Minibinder variants against aspartate 1-decarboxylase

The target was aspartate 1-decarboxylase, the enzyme that converts aspartate to β-alanine. Its sequence: MLRKLLKSKLHRATLTGAELHYEGSLGVDEDLLKAAGLQPNEAVHVWNVNNGSRLQTYVVPAPAGSGAVCLYGSVARKGQAGDVVIIAAFGWMDEEEARVHRPQVVLLGEGNQVKAVR

The binding site lay mostly on strands and neighbouring loops, with a helix contributing as well. The binder had 75 residues, arranged as two helices joined by a loop. Its starting sequence: GKLERFFREARKSMNFFLRNFANTVRAYRRRMRERRAEGAFRAELRREMRRLADYGGILFRTHMRRIRELARAAA

Modelled complex:
């Protein structure tokens, strides 16, 4: 039996931009994607702490080390620069994998710098 | 009043832009040093510069959009 579990998340990222006139996606600093084990085009949930909105989209790389976290396209109406978000990815695992799985949680601080990886 | 709120909020927006722009420039400088140390070619370095300039543009437009919104609210 497969179970859907939290694979990883970027906890308390600060949105740095929102652009309506781009193809819909979430641009994320490539270093943050690597820290969270996220591949380009991987599906994510974005939960906005400031306004309570929830959305689903996919990630694309933004310049490494820039701290970029940007909403592109129609989802850009779901937040603004300065909002704090949680970016979560889920994966399907069998019973054995699920039993030993620990989600990778990347805690972010000022400038979207990695404070800790759990 | 309205004018005080405008300048306060505009200053917050400018500080947010400047902070993120400074981070982007710092990341750019670090990346360029690493790429040069690895023997990167001129075309590759030019492509990386364009990517950073595109993001810088996003930061600037985000700030200017906020300023325009604040100005309308203060009118």
């Amino acid at each position: 039996m497969l179970r859907k579990l939290l694979k990883s998340k970027l906890h308390r990222a600060t949105l740095t931009g929102a652009e309506l006139h781009y193809e819909g996606s979430l641009g994320v600093d490539e270093d943050l994607l690597k820290a969270a084990g996220l591949q380009p085009n991987e599906a994510v949930h974005v939960w906005n702490v400031n306004n309570g909105s929830r959305l689903q989209t996919y990630v694309v790389p933004a310049p490494a080390g820039s701290g970029a976290v940007c909403l592109y396209g129609s989802v850009a109406r779901k937040g603004q620069a300065g909002d704090v978000v949680i970016i979560a990815a889920f994966g399907w695992m069998d019973e054995e994998e699920a039993r030993v799985h620990r989600p990778q949680v990347v805690l972010l601080g000022e400038g979207n710098q990695v404070k800790a990886v759990r | 009043g309205k004018l005080e709120r405008f300048f306060r909020e505009a200053r917050k927006s400018m500080n947010f832009f400047l902070r993120n722009f400074a981070n982007t420039v710092r990341a750019y400088r670090r990346r360029m040093r690493e790429r040069r140390a690895e023997g990167a070619f001129r075309a590759e370095l030019r492509r990386e510069m364009r990517r950073l300039a595109d993001y810088g543009g996003i930061l600037f437009r985000t700030h200017m959009r906020r300023i325009r919104e604040l100005a309308r609210a203060a009118a």

In the starting design, helix 1 rested F16, N20 and A27 on the target and paired R30 with target D31. Helix 2 presented Y55, I58, L59 and T62, while its R61 and R65 formed salt bridges with target E19. All structures and binding changes were computed, and none was checked by measurement. Each variant was made from the best design so far and compared with it.

A27→T in the binder was expected to lower affinity sharply. A27, on helix 1, had sat against target G65, and with threonine the binder could not be placed reliably. Glycine lets a helix come close to the target's backbone, so there was probably little room for a branched side chain.

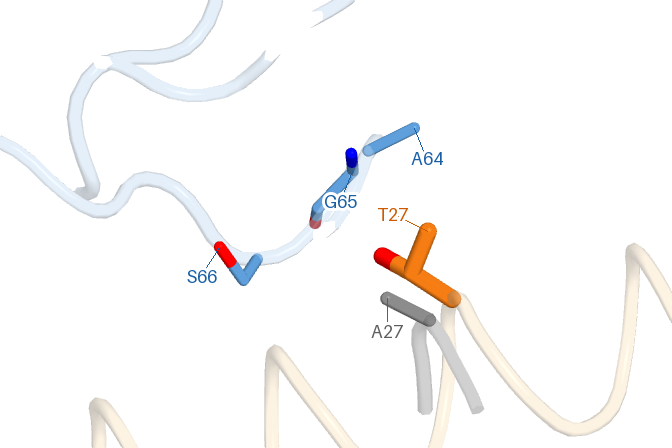
A27→T laid onto the earlier design's pose, with the old side chain gray, the new one orange and target A64, G65 and S66 blue. Dashes in these pictures mark polar contacts in a single prediction; the discussion ignores those that don't recur across predictions.

For F16→V, the predicted call was far worse. This helix 1 phenylalanine had covered target T14, T16, A81 and G82, whereas the variant had no dependable binding mode. Valine is also hydrophobic, but it was presumably too short to span the patch that the ring had covered.

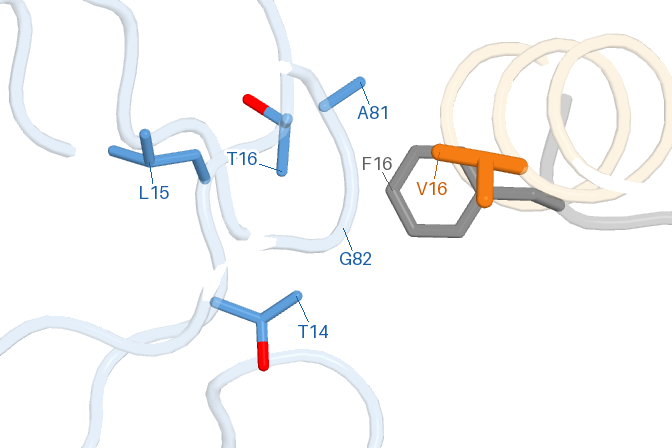
Binder F16→V beside target T14, L15, T16, A81 and G82.

With A73→R, the binder was predicted to rank below the best design so far. A73 lay near the end of helix 2 and made no lasting contact with the target. The variant's position on the target was uncertain, and the contacts did not explain the loss.

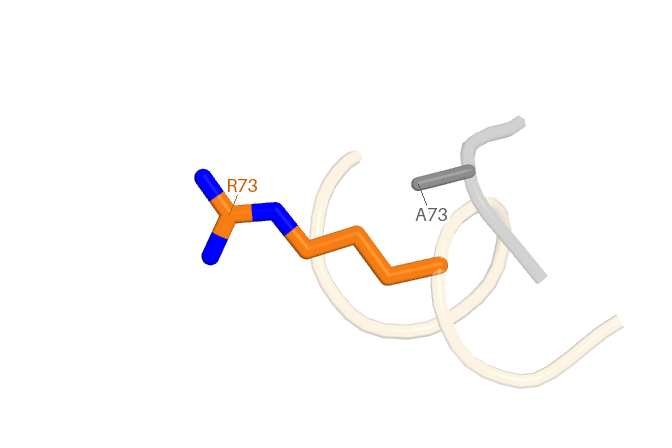
Binder A73→R, with no target residue near enough to draw.

Judged against the best design so far, the Y55→M variant's modelled hold was far looser. Y55, on helix 2, had hydrogen-bonded to target T16 and nestled against P63, S66, A68 and C70. Methionine gave no well-defined complex, perhaps because it offers neither a rigid ring for that surface nor a hydroxyl.

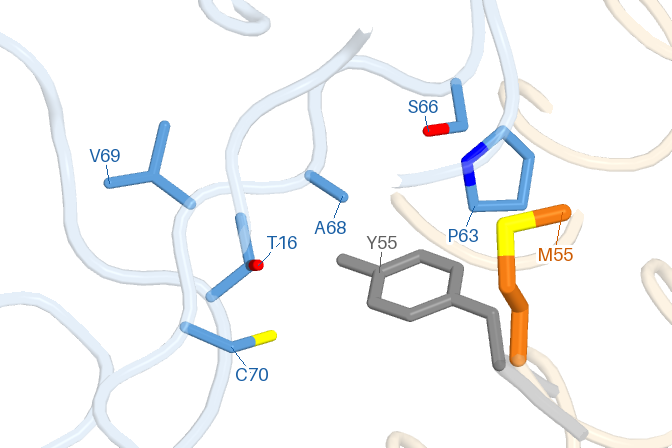
Y55→M laid onto the earlier design's pose, among target T16, P63, S66, A68 and C70.

L59→F was expected to reduce affinity for the target. The helix 2 leucine had leaned on target T16, and the variant could not be positioned with confidence. Binder F16 and Y55 also met that threonine, so a larger, stiffer side chain may have crowded the spot.

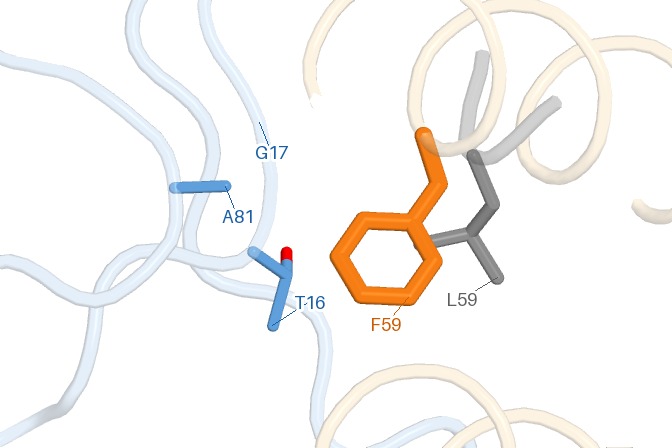
Binder L59→F near target T16, G17 and A81.

For Y55→I, the computed verdict was much worse. No reliable complex remained once the tyrosine's hydrogen bond to target T16 and its packing around P63 and C70 were removed. Together with the methionine result, this suggested that hydrophobic character alone was not enough here.

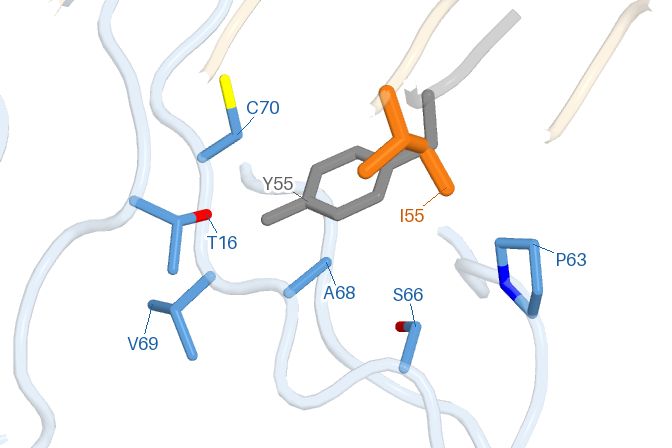
Binder Y55→I among target T16, P63, S66, A68 and C70.

With R51→N, the binder was predicted to rank alongside the best design so far. R51, on helix 2, had only grazed target E30, A62 and P63, and asparagine made no consistent contact. There was apparently little to lose in this design, and the mutation was not kept.

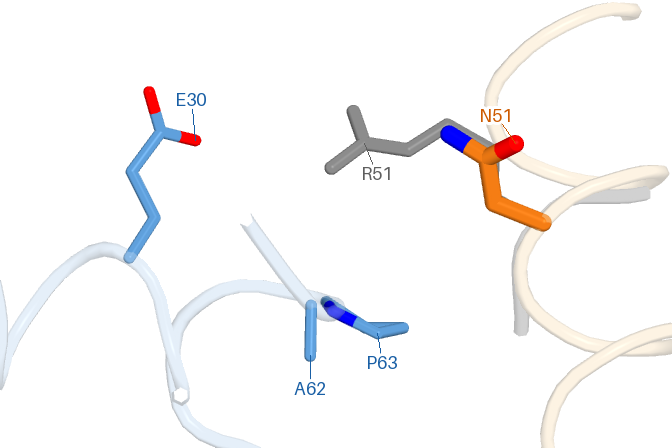
Binder R51→N near target E30, A62 and P63.

Against the best design so far, the I58→K variant's predicted grip was much weaker. I58, on helix 2, had lain against target E19, Y22 and Y72, and lysine left the binding mode unresolved. Although lysine could in principle pair with the glutamate, the tyrosine rings probably favoured a compact nonpolar neighbour.

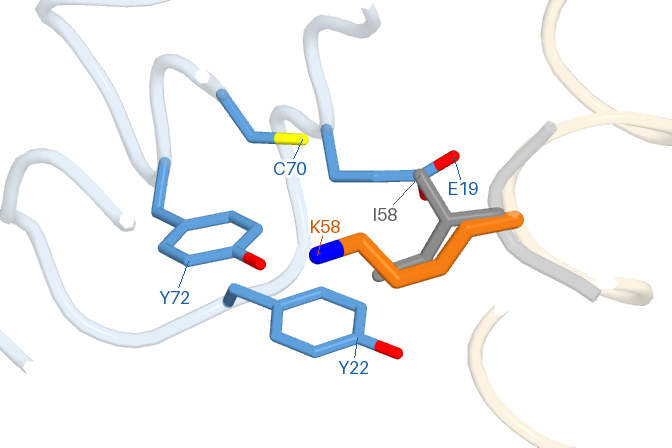
I58→K laid onto the earlier design's pose, with target E19, Y22, C70 and Y72.

T62→Y was expected to cut affinity severely. T62, on helix 2, had fitted against target G17, and no convincing complex emerged with tyrosine. As at binder position 27, a small residue had faced a glycine, and the added bulk likely kept the surfaces apart.

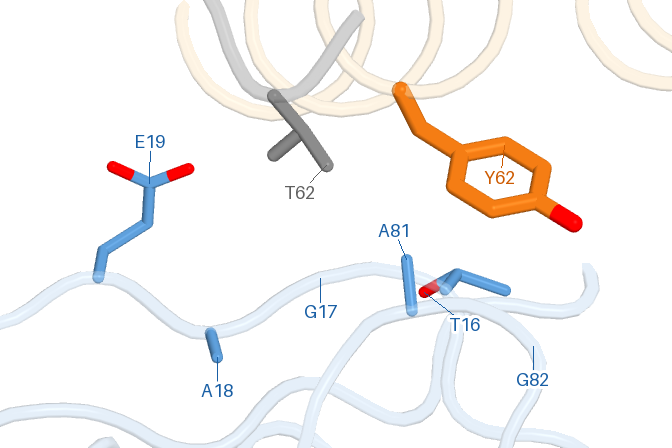
Binder T62→Y beside target T16, G17, A18 and E19.

For N23→R, the predicted call was far better. The helix 1 asparagine had scarcely reached target G65 and S66, while arginine settled against S66 and extended to G111 on another loop. The gain plausibly came from length and packing, since no salt bridge appeared at this position. The mutation was carried forward.

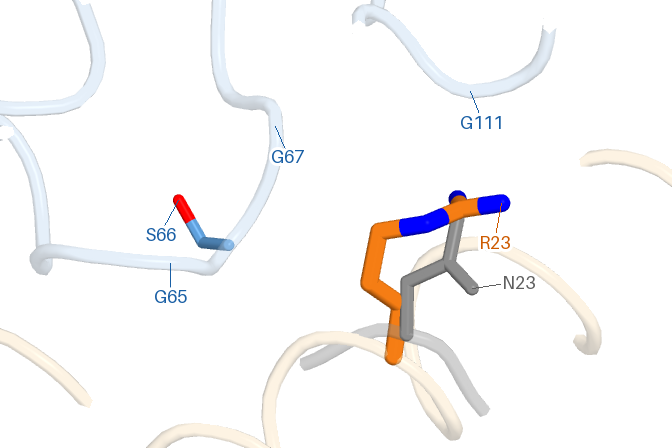
Binder N23→R with target G65, S66, G67 and G111.

With R61→Q, the binder was predicted to fall far below the best design so far, which now carried R23. R61, on helix 2, had formed a salt bridge with target E19 and a hydrogen bond with Y22. The glutamine variant had no trustworthy placement. Glutamine can still hydrogen-bond, so the missing positive charge or shorter reach was a likely cause.

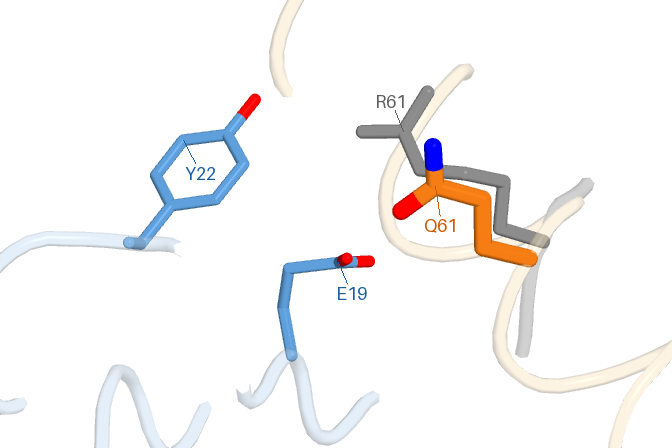
R61→Q laid onto the earlier design's pose, beside target E19 and Y22.

Compared with the best design so far, the R51→E variant's computed hold was far looser. In the design carrying R23, binder R51 had formed a salt bridge with target E30 and a hydrogen bond to the backbone of A62. Glutamate made no stable contact, and packing gained elsewhere, by binder N20 on target T16 and binder I58 on target E19, did not compensate. Repulsion from E30 could explain why glutamate hurt when neutral asparagine had not, although asparagine was tried when R51 was less engaged.

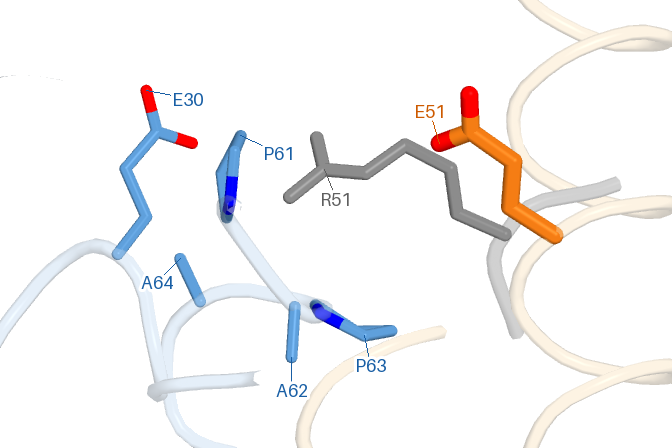
Binder R51→E near target E30, A62 and P63.

Y55→Q was expected to weaken affinity greatly. Glutamine might have replaced the hydrogen bond to target T16, but it had no ring to set against P63, S66, A68 and C70, and the complex was poorly defined. With polar and nonpolar replacements both faring badly, the position seemed to need tyrosine's aromatic shape, possibly with its hydroxyl.

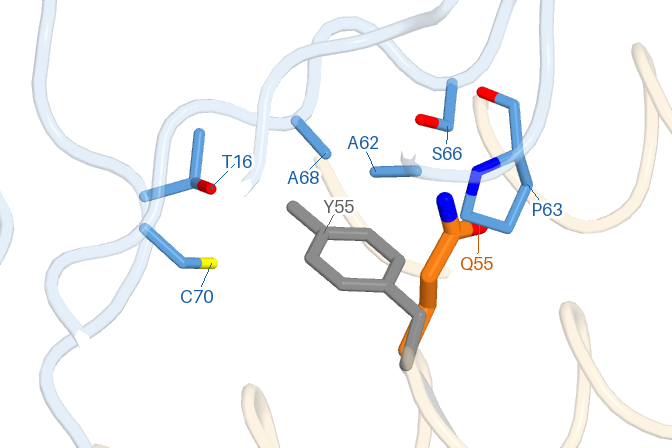
Y55→Q laid onto the earlier design's pose, among target T16, P63, S66, A68 and C70.

For F41→S, the computed verdict was better. Position 41 sat in the binder's loop, and neither residue touched the target consistently, so the contacts offered no explanation. A small polar residue may simply have suited the loop better. S41 was kept along with R23.

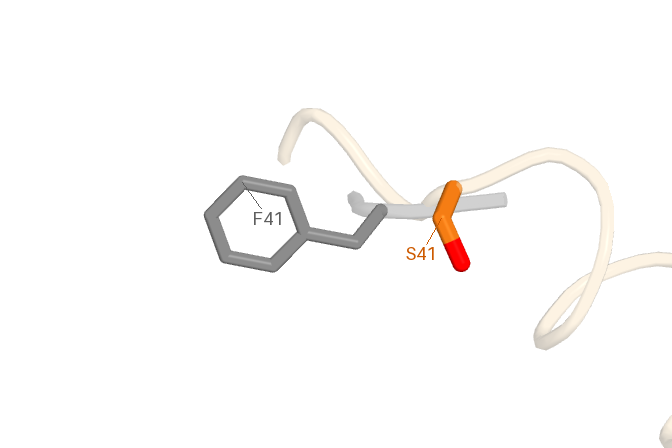
Binder F41→S, with no target residue close enough to show.

With L52→Y, the binder was predicted to rank above the best design so far. The helix 2 leucine had only brushed target P63, whereas tyrosine packed against it and hydrogen-bonded to the backbone of A64. Binder R51 also gained packing on P63, while binder T24 lost its contact with target S66. Aromatic rings sit well on proline, and this fit, with the added hydrogen bond, probably accounted for the gain. Y52 was carried forward.

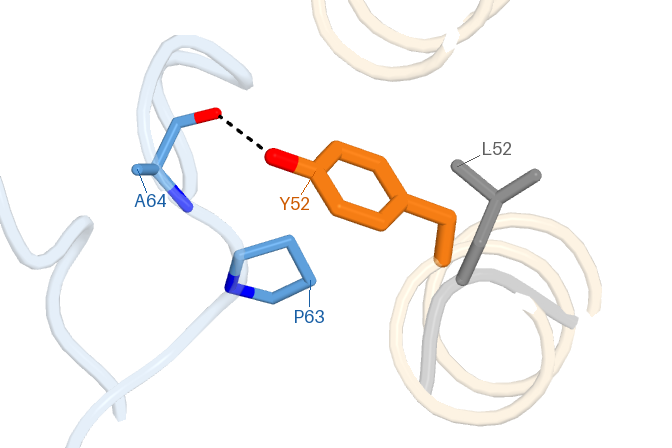
Binder L52→Y beside target P63 and A64.

Judged against the best design so far, the R61→K variant's modelled hold was neither firmer nor looser. Arginine's salt bridge with target E19 gave way to glancing contact with E19 and Y22, and binder T62 lost a hydrogen bond to the backbone of target A18. Given the glutamine result, a positive charge near E19 may have mattered more than an exact salt bridge. R61 was retained.

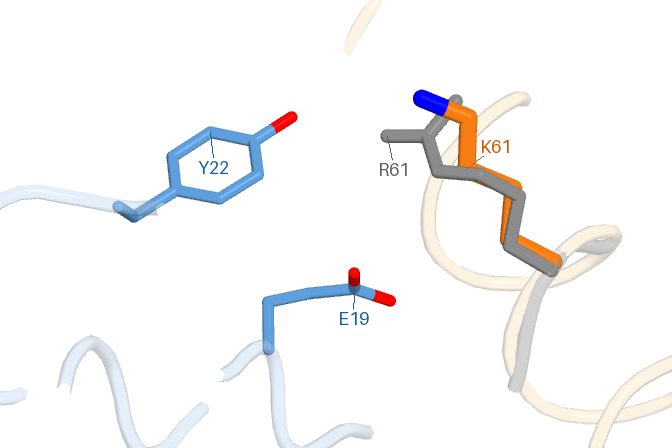
Binder R61→K beside target E19 and Y22.

The best design overall was N23→R/F41→S/L52→Y, which had a confidently modelled interface and was predicted to bind far better than the start. Its sequence: GKLERFFREARKSMNFFLRNFARTVRAYRRRMRERRAEGASRAELRREMRRYADYGGILFRTHMRRIRELARAAA

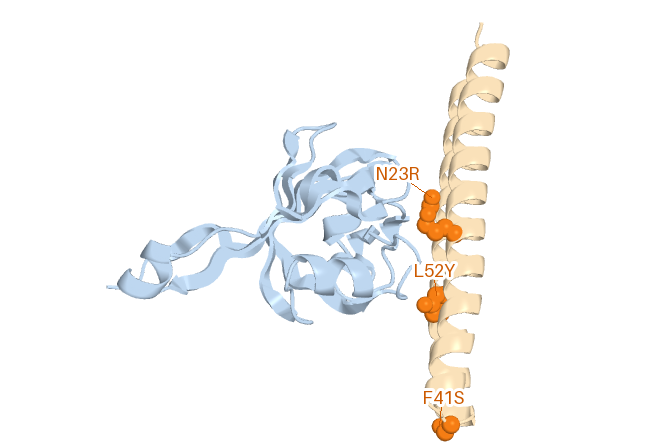
The whole final complex, with the target pale blue, the binder pale orange and the side chains that differ from the start as orange spheres.

The predictions favoured a binder with an aromatic and nonpolar centre: F16 over target T14, T16, A81 and G82, Y55 between target T16 and the P63 loop, I58 against target Y22 and Y72, and L59 on target T16. Around it, they favoured a long arginine at 23 reaching target G111, a tyrosine at 52 meeting target P63 and A64, and a positive residue at 61 near target E19. Arginine at 51 suited target E30, and serine was preferred to phenylalanine at 41, away from the interface. The changes to avoid were added bulk at binder 27 and 62, which faced target glycines, phenylalanine at 59, loss of the rings at 16 or 55, lysine at 58, glutamate at 51, glutamine at 61 and, for unclear reasons, arginine at 73.